# Substitutions in a minibinder against a putative quinol monooxygenase

The target is a putative quinol monooxygenase from Neisseriales.

Target sequence: MSITVIATLGCQPGQRAALLPLLDALRRATLHEPGCLQYVPNLDPSAPDCVVMVEAWQDQAALDAHTASPHFQQFREQAAPLLASLDIRLLQPL

Starting binder sequence: DDEEIPEEDLEVIEEIREKAEERGYKFSYEYRKGILTLILKRGNRIKIYFADLRGSDPSKKSFFYPIGDTLYAHFRDKKAKIDLR

All structures and binding outcomes here are predicted by computation, not measured.

Trial 1. E30S/F50Y is made in the starting design, which serves as the reference, meaning the best design so far. Binder E30 forms a salt bridge with target R76, while F50 lies against target A80 and L83 through L86. Taken alone, the variant may well bind as tightly as the reference, and it is set aside. S30 has no lasting contact, and Y50 keeps every partner but L86, suggesting that either ring fits this patch.

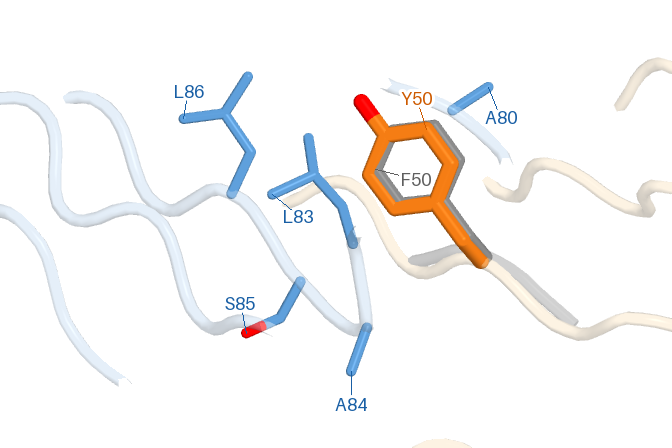
F50Y beside target A80 and L83 through L86, with the old side chain gray, the new one orange and target residues blue. The close-ups each come from a single predicted structure, whose polar contacts are dashed; only those that persist from model to model count as bonds in the text.

Trial 2. I46T/I48F alters binder strand residues that touch target I88 and L86, respectively, and hydrogen-bond to their backbones. Relative to the reference, predicted binding persists unchanged, and neither substitution is kept. The backbone bonds survive. T46 stops packing against I88, while the larger F48 reaches both L86 and I88, so a gain may offset a loss.

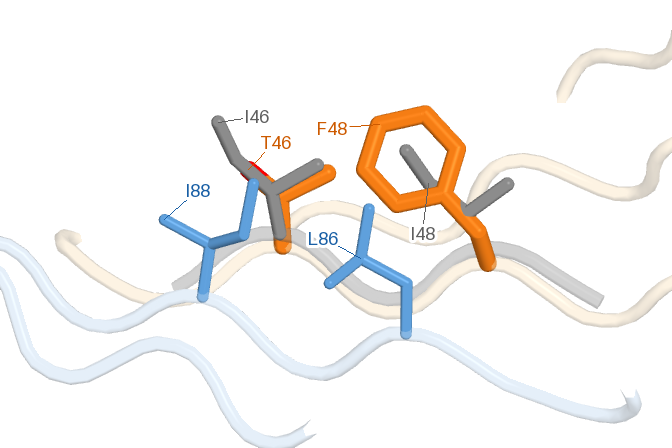
I46T and I48F with target L86 and I88.

Trial 3. N44P/F50E replaces binder N44, a loop residue that touches and hydrogen-bonds to target L90, and the ring covering the patch around target L83. With these substitutions, the modelled association seems to deteriorate sharply, and the reference stands. P44 retains the packing and the bond between backbones, but E50 keeps only its backbone bond to target A84. Salt bridges from binder R32 and K47 also vanish. A charged carboxylate probably suits this largely nonpolar patch poorly, though proline may contribute.

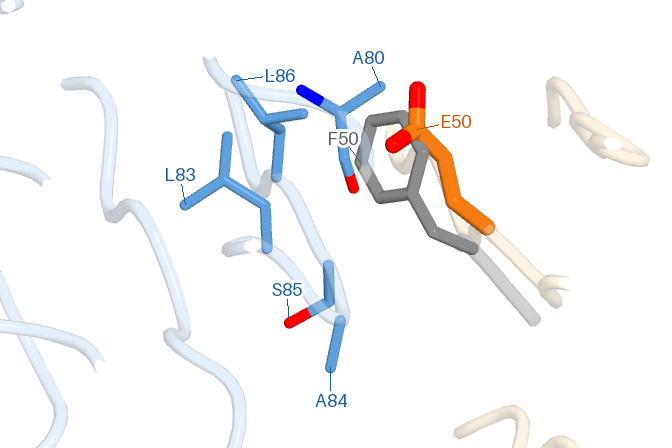
F50E with target A80 and L83 through L86.

Trial 4. R45L/F50A changes the same ring along with binder R45, which pairs with target D87 and rests against the like-charged R89. The bottom line is much poorer predicted binding, and the variant is dropped. L45 holds on to R89 alone, while A50 only grazes target L83 and loses the backbone bond to A84. Alanine is too small to cover the patch, a likely cause, although the effects of the two substitutions are not separated.

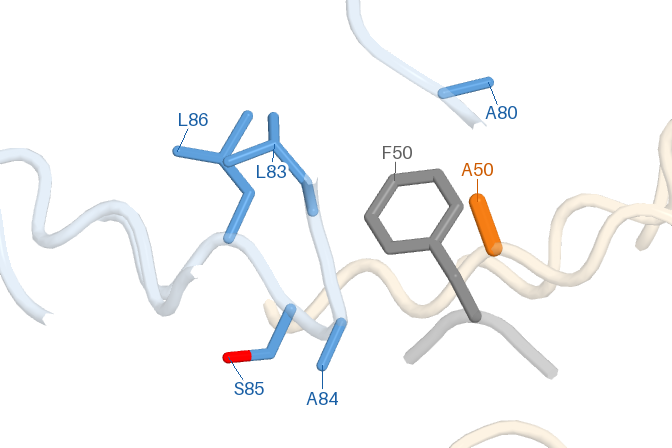
F50A with target A80 and L83 through L86.

Trial 5. R32Q/F50L replaces binder R32, the salt-bridge partner of target E77, and again the ring beside target L83. If these substitutions are made, predicted binding goes far down, so the reference remains. The variant cannot be placed reliably on the target, leaving no contacts to interpret. Leucine may be an inadequate stand-in for a broad, flat ring, but the lost charge could also matter.

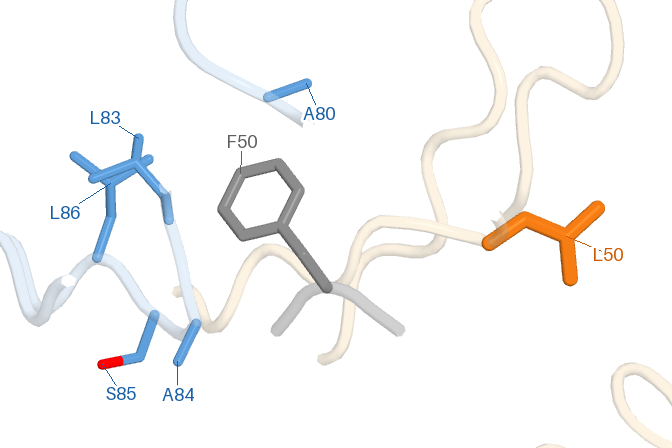
F50L, with the variant overlaid on the reference pose, near target A80 and L83 through L86.

Trial 6. N44H/Y49L changes the binder's contacts with target L90 and S85, respectively. In comparison to the reference, the variant shows essentially no change in predicted affinity and is not adopted. H44 keeps the packing and the bond between backbones but loses asparagine's additional hydrogen bond. L49 merely brushes target A84 and S85, and binder K47 touches target D87 without a salt bridge. The lost interactions appear dispensable here.

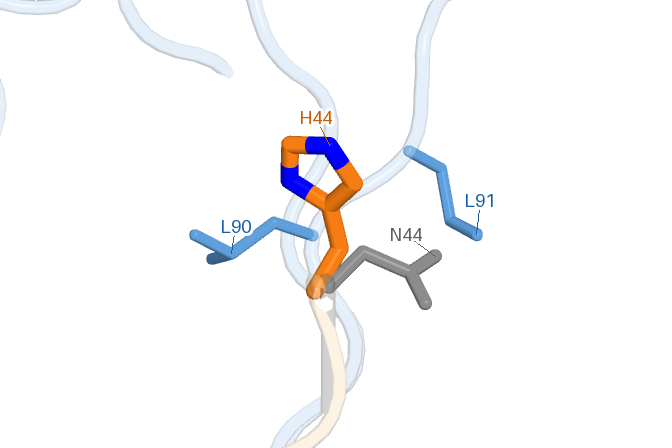
N44H with target L90 and L91.

Trial 7. I46V/I48L exchanges the binder isoleucines lying against target I88 and L86 for other aliphatic residues. On its own, this variant is expected to bind about as tightly as the reference, which is retained. Both positions keep their partners and backbone bonds, although binder F50 slips away from L86. Modest changes in nonpolar shape seem tolerable while the strands remain paired.

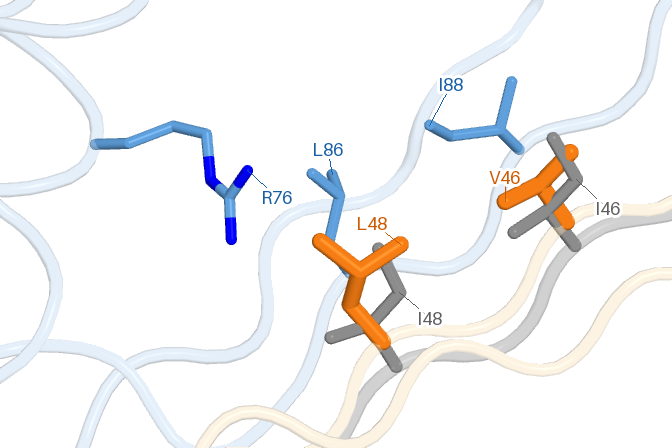
I46V and I48L with target R76, L86 and I88.

Trial 8. E30D/I67L shortens the binder acid paired with target R76 and reshapes a strand residue that only skims target S85. Relative to the reference, computed binding deteriorates greatly, and both substitutions are discarded. No dependable bound arrangement emerges, so contacts do not explain why such conservative changes cost so much. Loss of the R76 salt bridge alone seems insufficient, given trial 1.

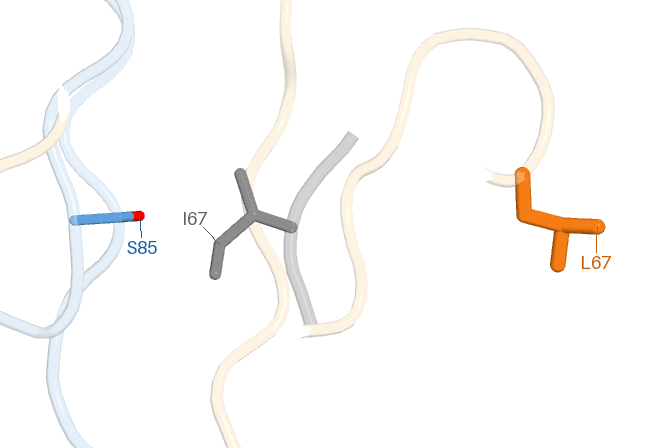
I67L, with the variant overlaid on the reference pose, near target S85.

Trial 9. R32H/R45H replaces the binder arginines that form salt bridges with target E77 and D87. With these histidines, the predicted association seems to hold, and the reference is unchanged. H32 makes no persistent contact, whereas H45 hydrogen-bonds to D87 and lies against both it and target R89. The E77 bridge thus looks optional, which points toward F50L as the larger problem in trial 5.

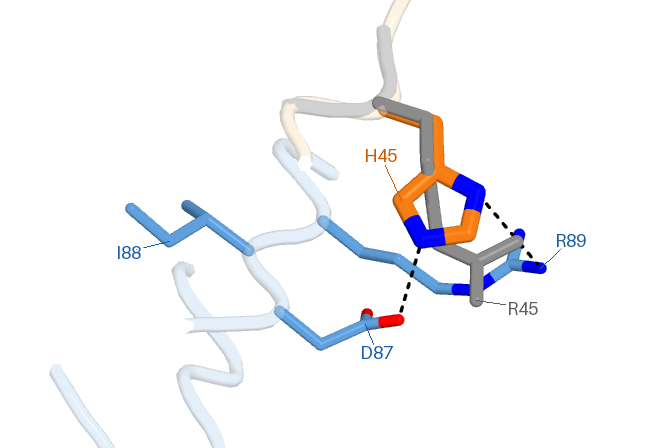
R45H with target D87, I88 and R89.

Trial 10. E30I/R45Y substitutes the binder's charged partners for target R76 and D87. The net result is poorer predicted binding, and the variant is rejected. I30 has no stable partner, Y45 touches and hydrogen-bonds to target R89, and the bridge from binder R32 to target E77 also disappears. Each of these bridges is lost harmlessly in an earlier trial, so their combined loss may be what matters.

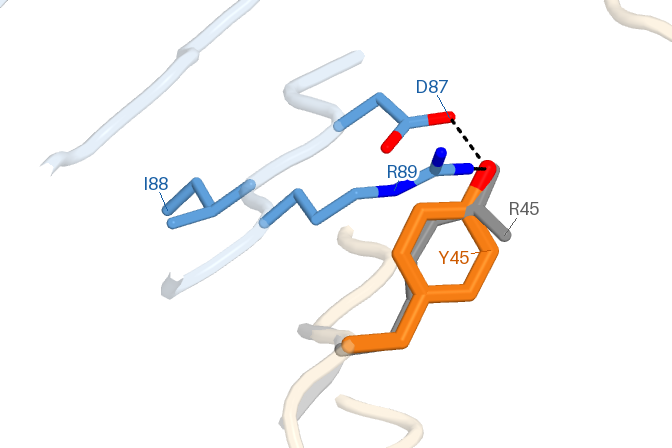
R45Y with target D87, I88 and R89.

Trial 11. R45M/K47R alters the binder residues that share target D87 as a salt-bridge partner. When both substitutions are made, predicted binding stays put, as does the reference. M45 rests against target R89, and R47 makes only glancing contact with target L86 and D87. The bridges may be worth little, or their loss may be balanced by relief of repulsion, since R45 no longer faces R89 and binder D69 no longer sits near D87.

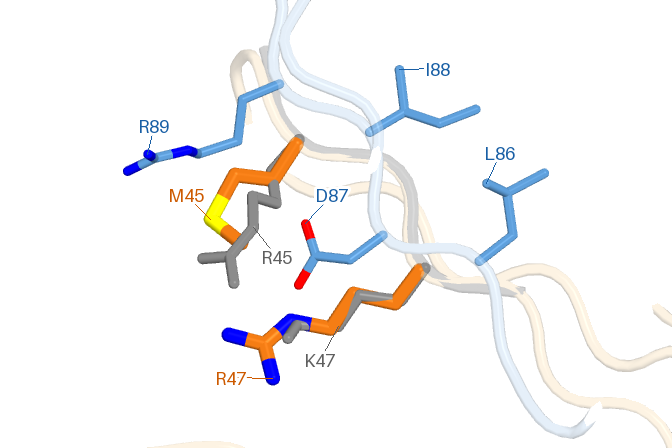
R45M and K47R with target L86 through R89.

Trial 12. R32K/Y49L changes the binder residues that pair with target E77 and lean on target S85. Compared with the reference, this binder shows no real change in computed affinity and is not carried forward. K32 fails to sustain the salt bridge despite its charge, and L49 scarcely reaches target A84 and S85. As in trials 6 and 9, these positions appear secondary.

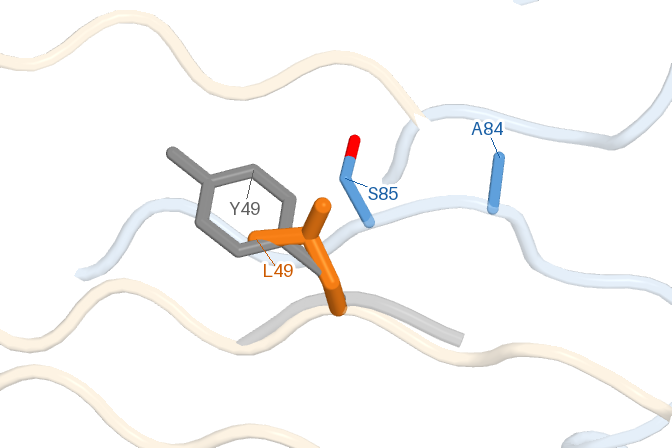
Y49L with target A84 and S85.

Trial 13. E30Y/K47R replaces binder residues that form salt bridges with target R76 and D87. Taken by itself, the variant may well match the reference in predicted binding, and it is set aside. Y30 hydrogen-bonds to R76, perhaps partly replacing the ion pair, while R47 again only brushes target L86 and D87. Conserving a charge does not necessarily conserve its interaction.

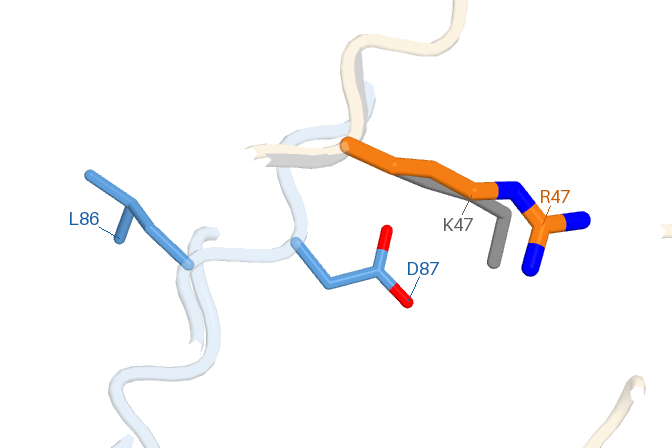
K47R with target L86 and D87.

Trial 14. L40F/Y65E alters binder strand positions that have no consistent contact with the target. Relative to the reference, modelled binding remains about the same, and neither substitution is kept. The new residues also stay out of the interface, which probably accounts for the result. The bridge from binder K47 to target D87 is lost without evident cost.

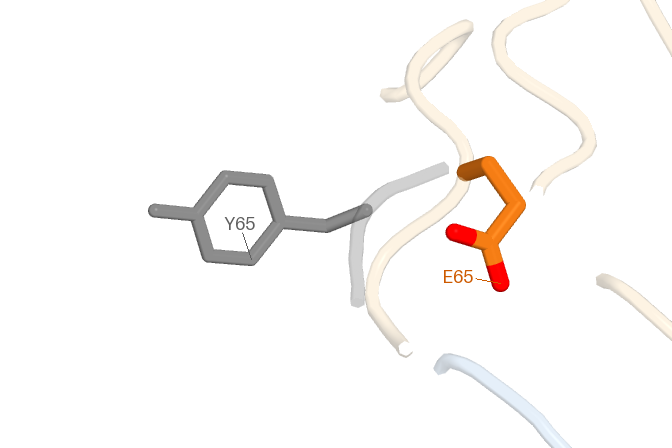
Y65E, with no target residue close enough to be drawn.

Trial 15. I35V/I48F changes binder I35, which has no regular target contact, and I48, which lies against target L86. With this pair, the predicted association seems to improve, and the variant becomes the reference. V35 now touches target A80, F48 spans target L86 and I88, and binder K47 trades its salt bridge for simple contact with target D87. Broader nonpolar coverage is a plausible reason. F48 brings no net gain alongside T46 in trial 2, so the benefit may depend on V35 or on retaining I46.

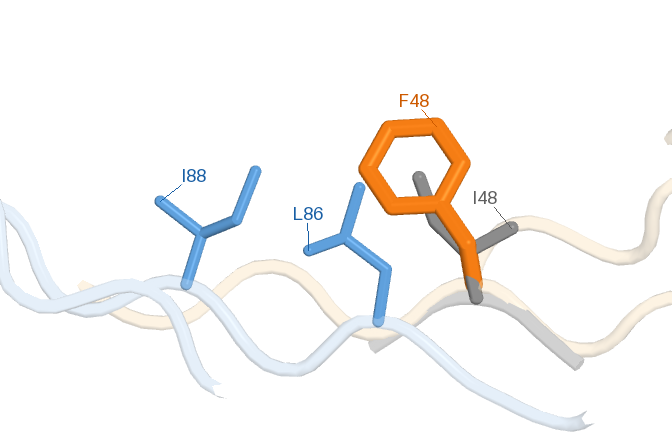
I48F with target L86 and I88.

Trial 16. I13V/F50Y is added to the new reference. Binder I13 lies in a helix without sustained target contact, while F50 now touches target L83, S85 and L86 and bonds to the backbone of A84. The outcome is improved predicted binding, and this variant becomes the reference. Y50 lies against target A80, L83, A84 and S85, and binder V35 also reaches target P81. A closer fit against the target helix may explain the gain, but F50Y gives none alongside E30S in trial 1, and an indirect effect of V13 remains possible.

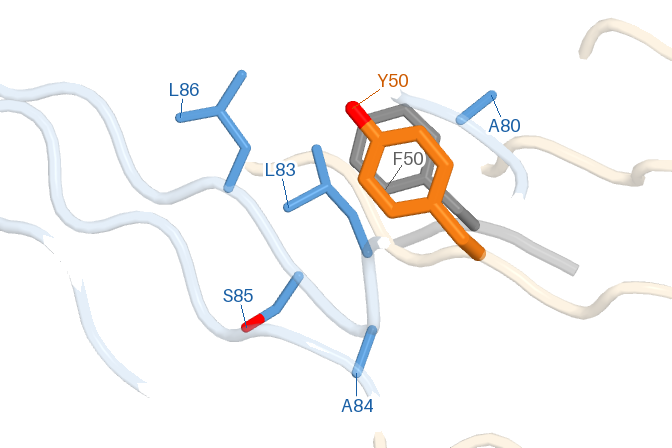
F50Y with target A80 and L83 through L86.

Trial 17. N44G/Y50F removes the binder side chain at target L90 and the hydroxyl from the ring beside target A80 and L83 through S85. If both substitutions are made, predicted binding goes down, and the reference is kept. G44 retains only the bond between backbones, whereas F50 keeps the ring's partners and adds target L86. Lost packing and a more flexible loop at position 44 offer a likely explanation, although the reversion at 50 may share the cost.

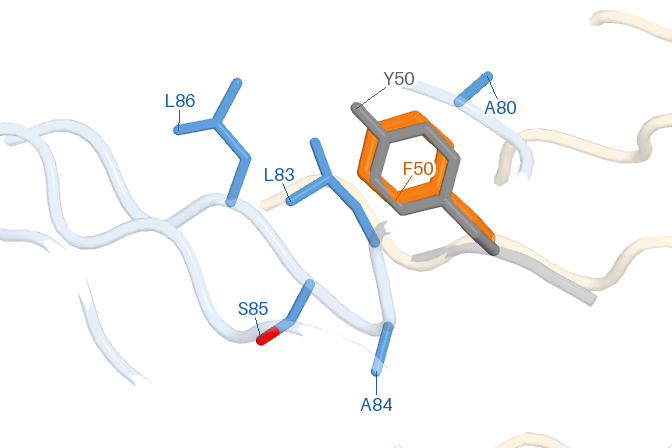
Y50F with target A80 and L83 through L86.

The best design overall comes from trial 16. It carries I13V/I35V/I48F/F50Y and is predicted to bind far better than the starting design, with a confidently modelled interface.

Final binder sequence: DDEEIPEEDLEVVEEIREKAEERGYKFSYEYRKGVLTLILKRGNRIKFYYADLRGSDPSKKSFFYPIGDTLYAHFRDKKAKIDLR

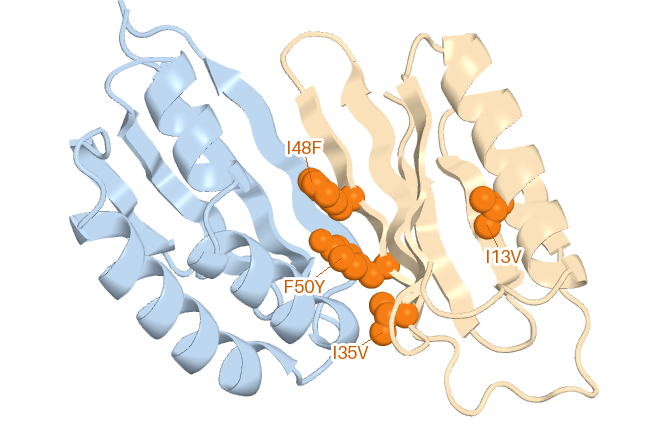
The final complex, with the target pale blue, the binder pale orange and the side chains that differ from the start as orange spheres.

The predictions favor a binder that pairs with the target strand through backbone hydrogen bonds, from binder positions 44, 46, 48 and 50 to target L90, I88, L86 and A84. Position 50 appears to need an aromatic ring over the patch around target A80 and L83, with tyrosine in the best design. The favored combination also has phenylalanine at 48 across target L86 and I88, isoleucine at 46, and valine at 35 against target A80 and P81. Position 44 is suited by a side chain that reaches target L90, such as asparagine or histidine.

Binder position 49 and the individual salt bridges from 30, 32, 45 and 47 appear more forgiving. The predictions argue against glutamate, alanine or leucine at 50, glycine or proline at 44, and the pairs E30D/I67L and E30I/R45Y. Because substitutions are tested in pairs, each preference for a single residue remains an inference.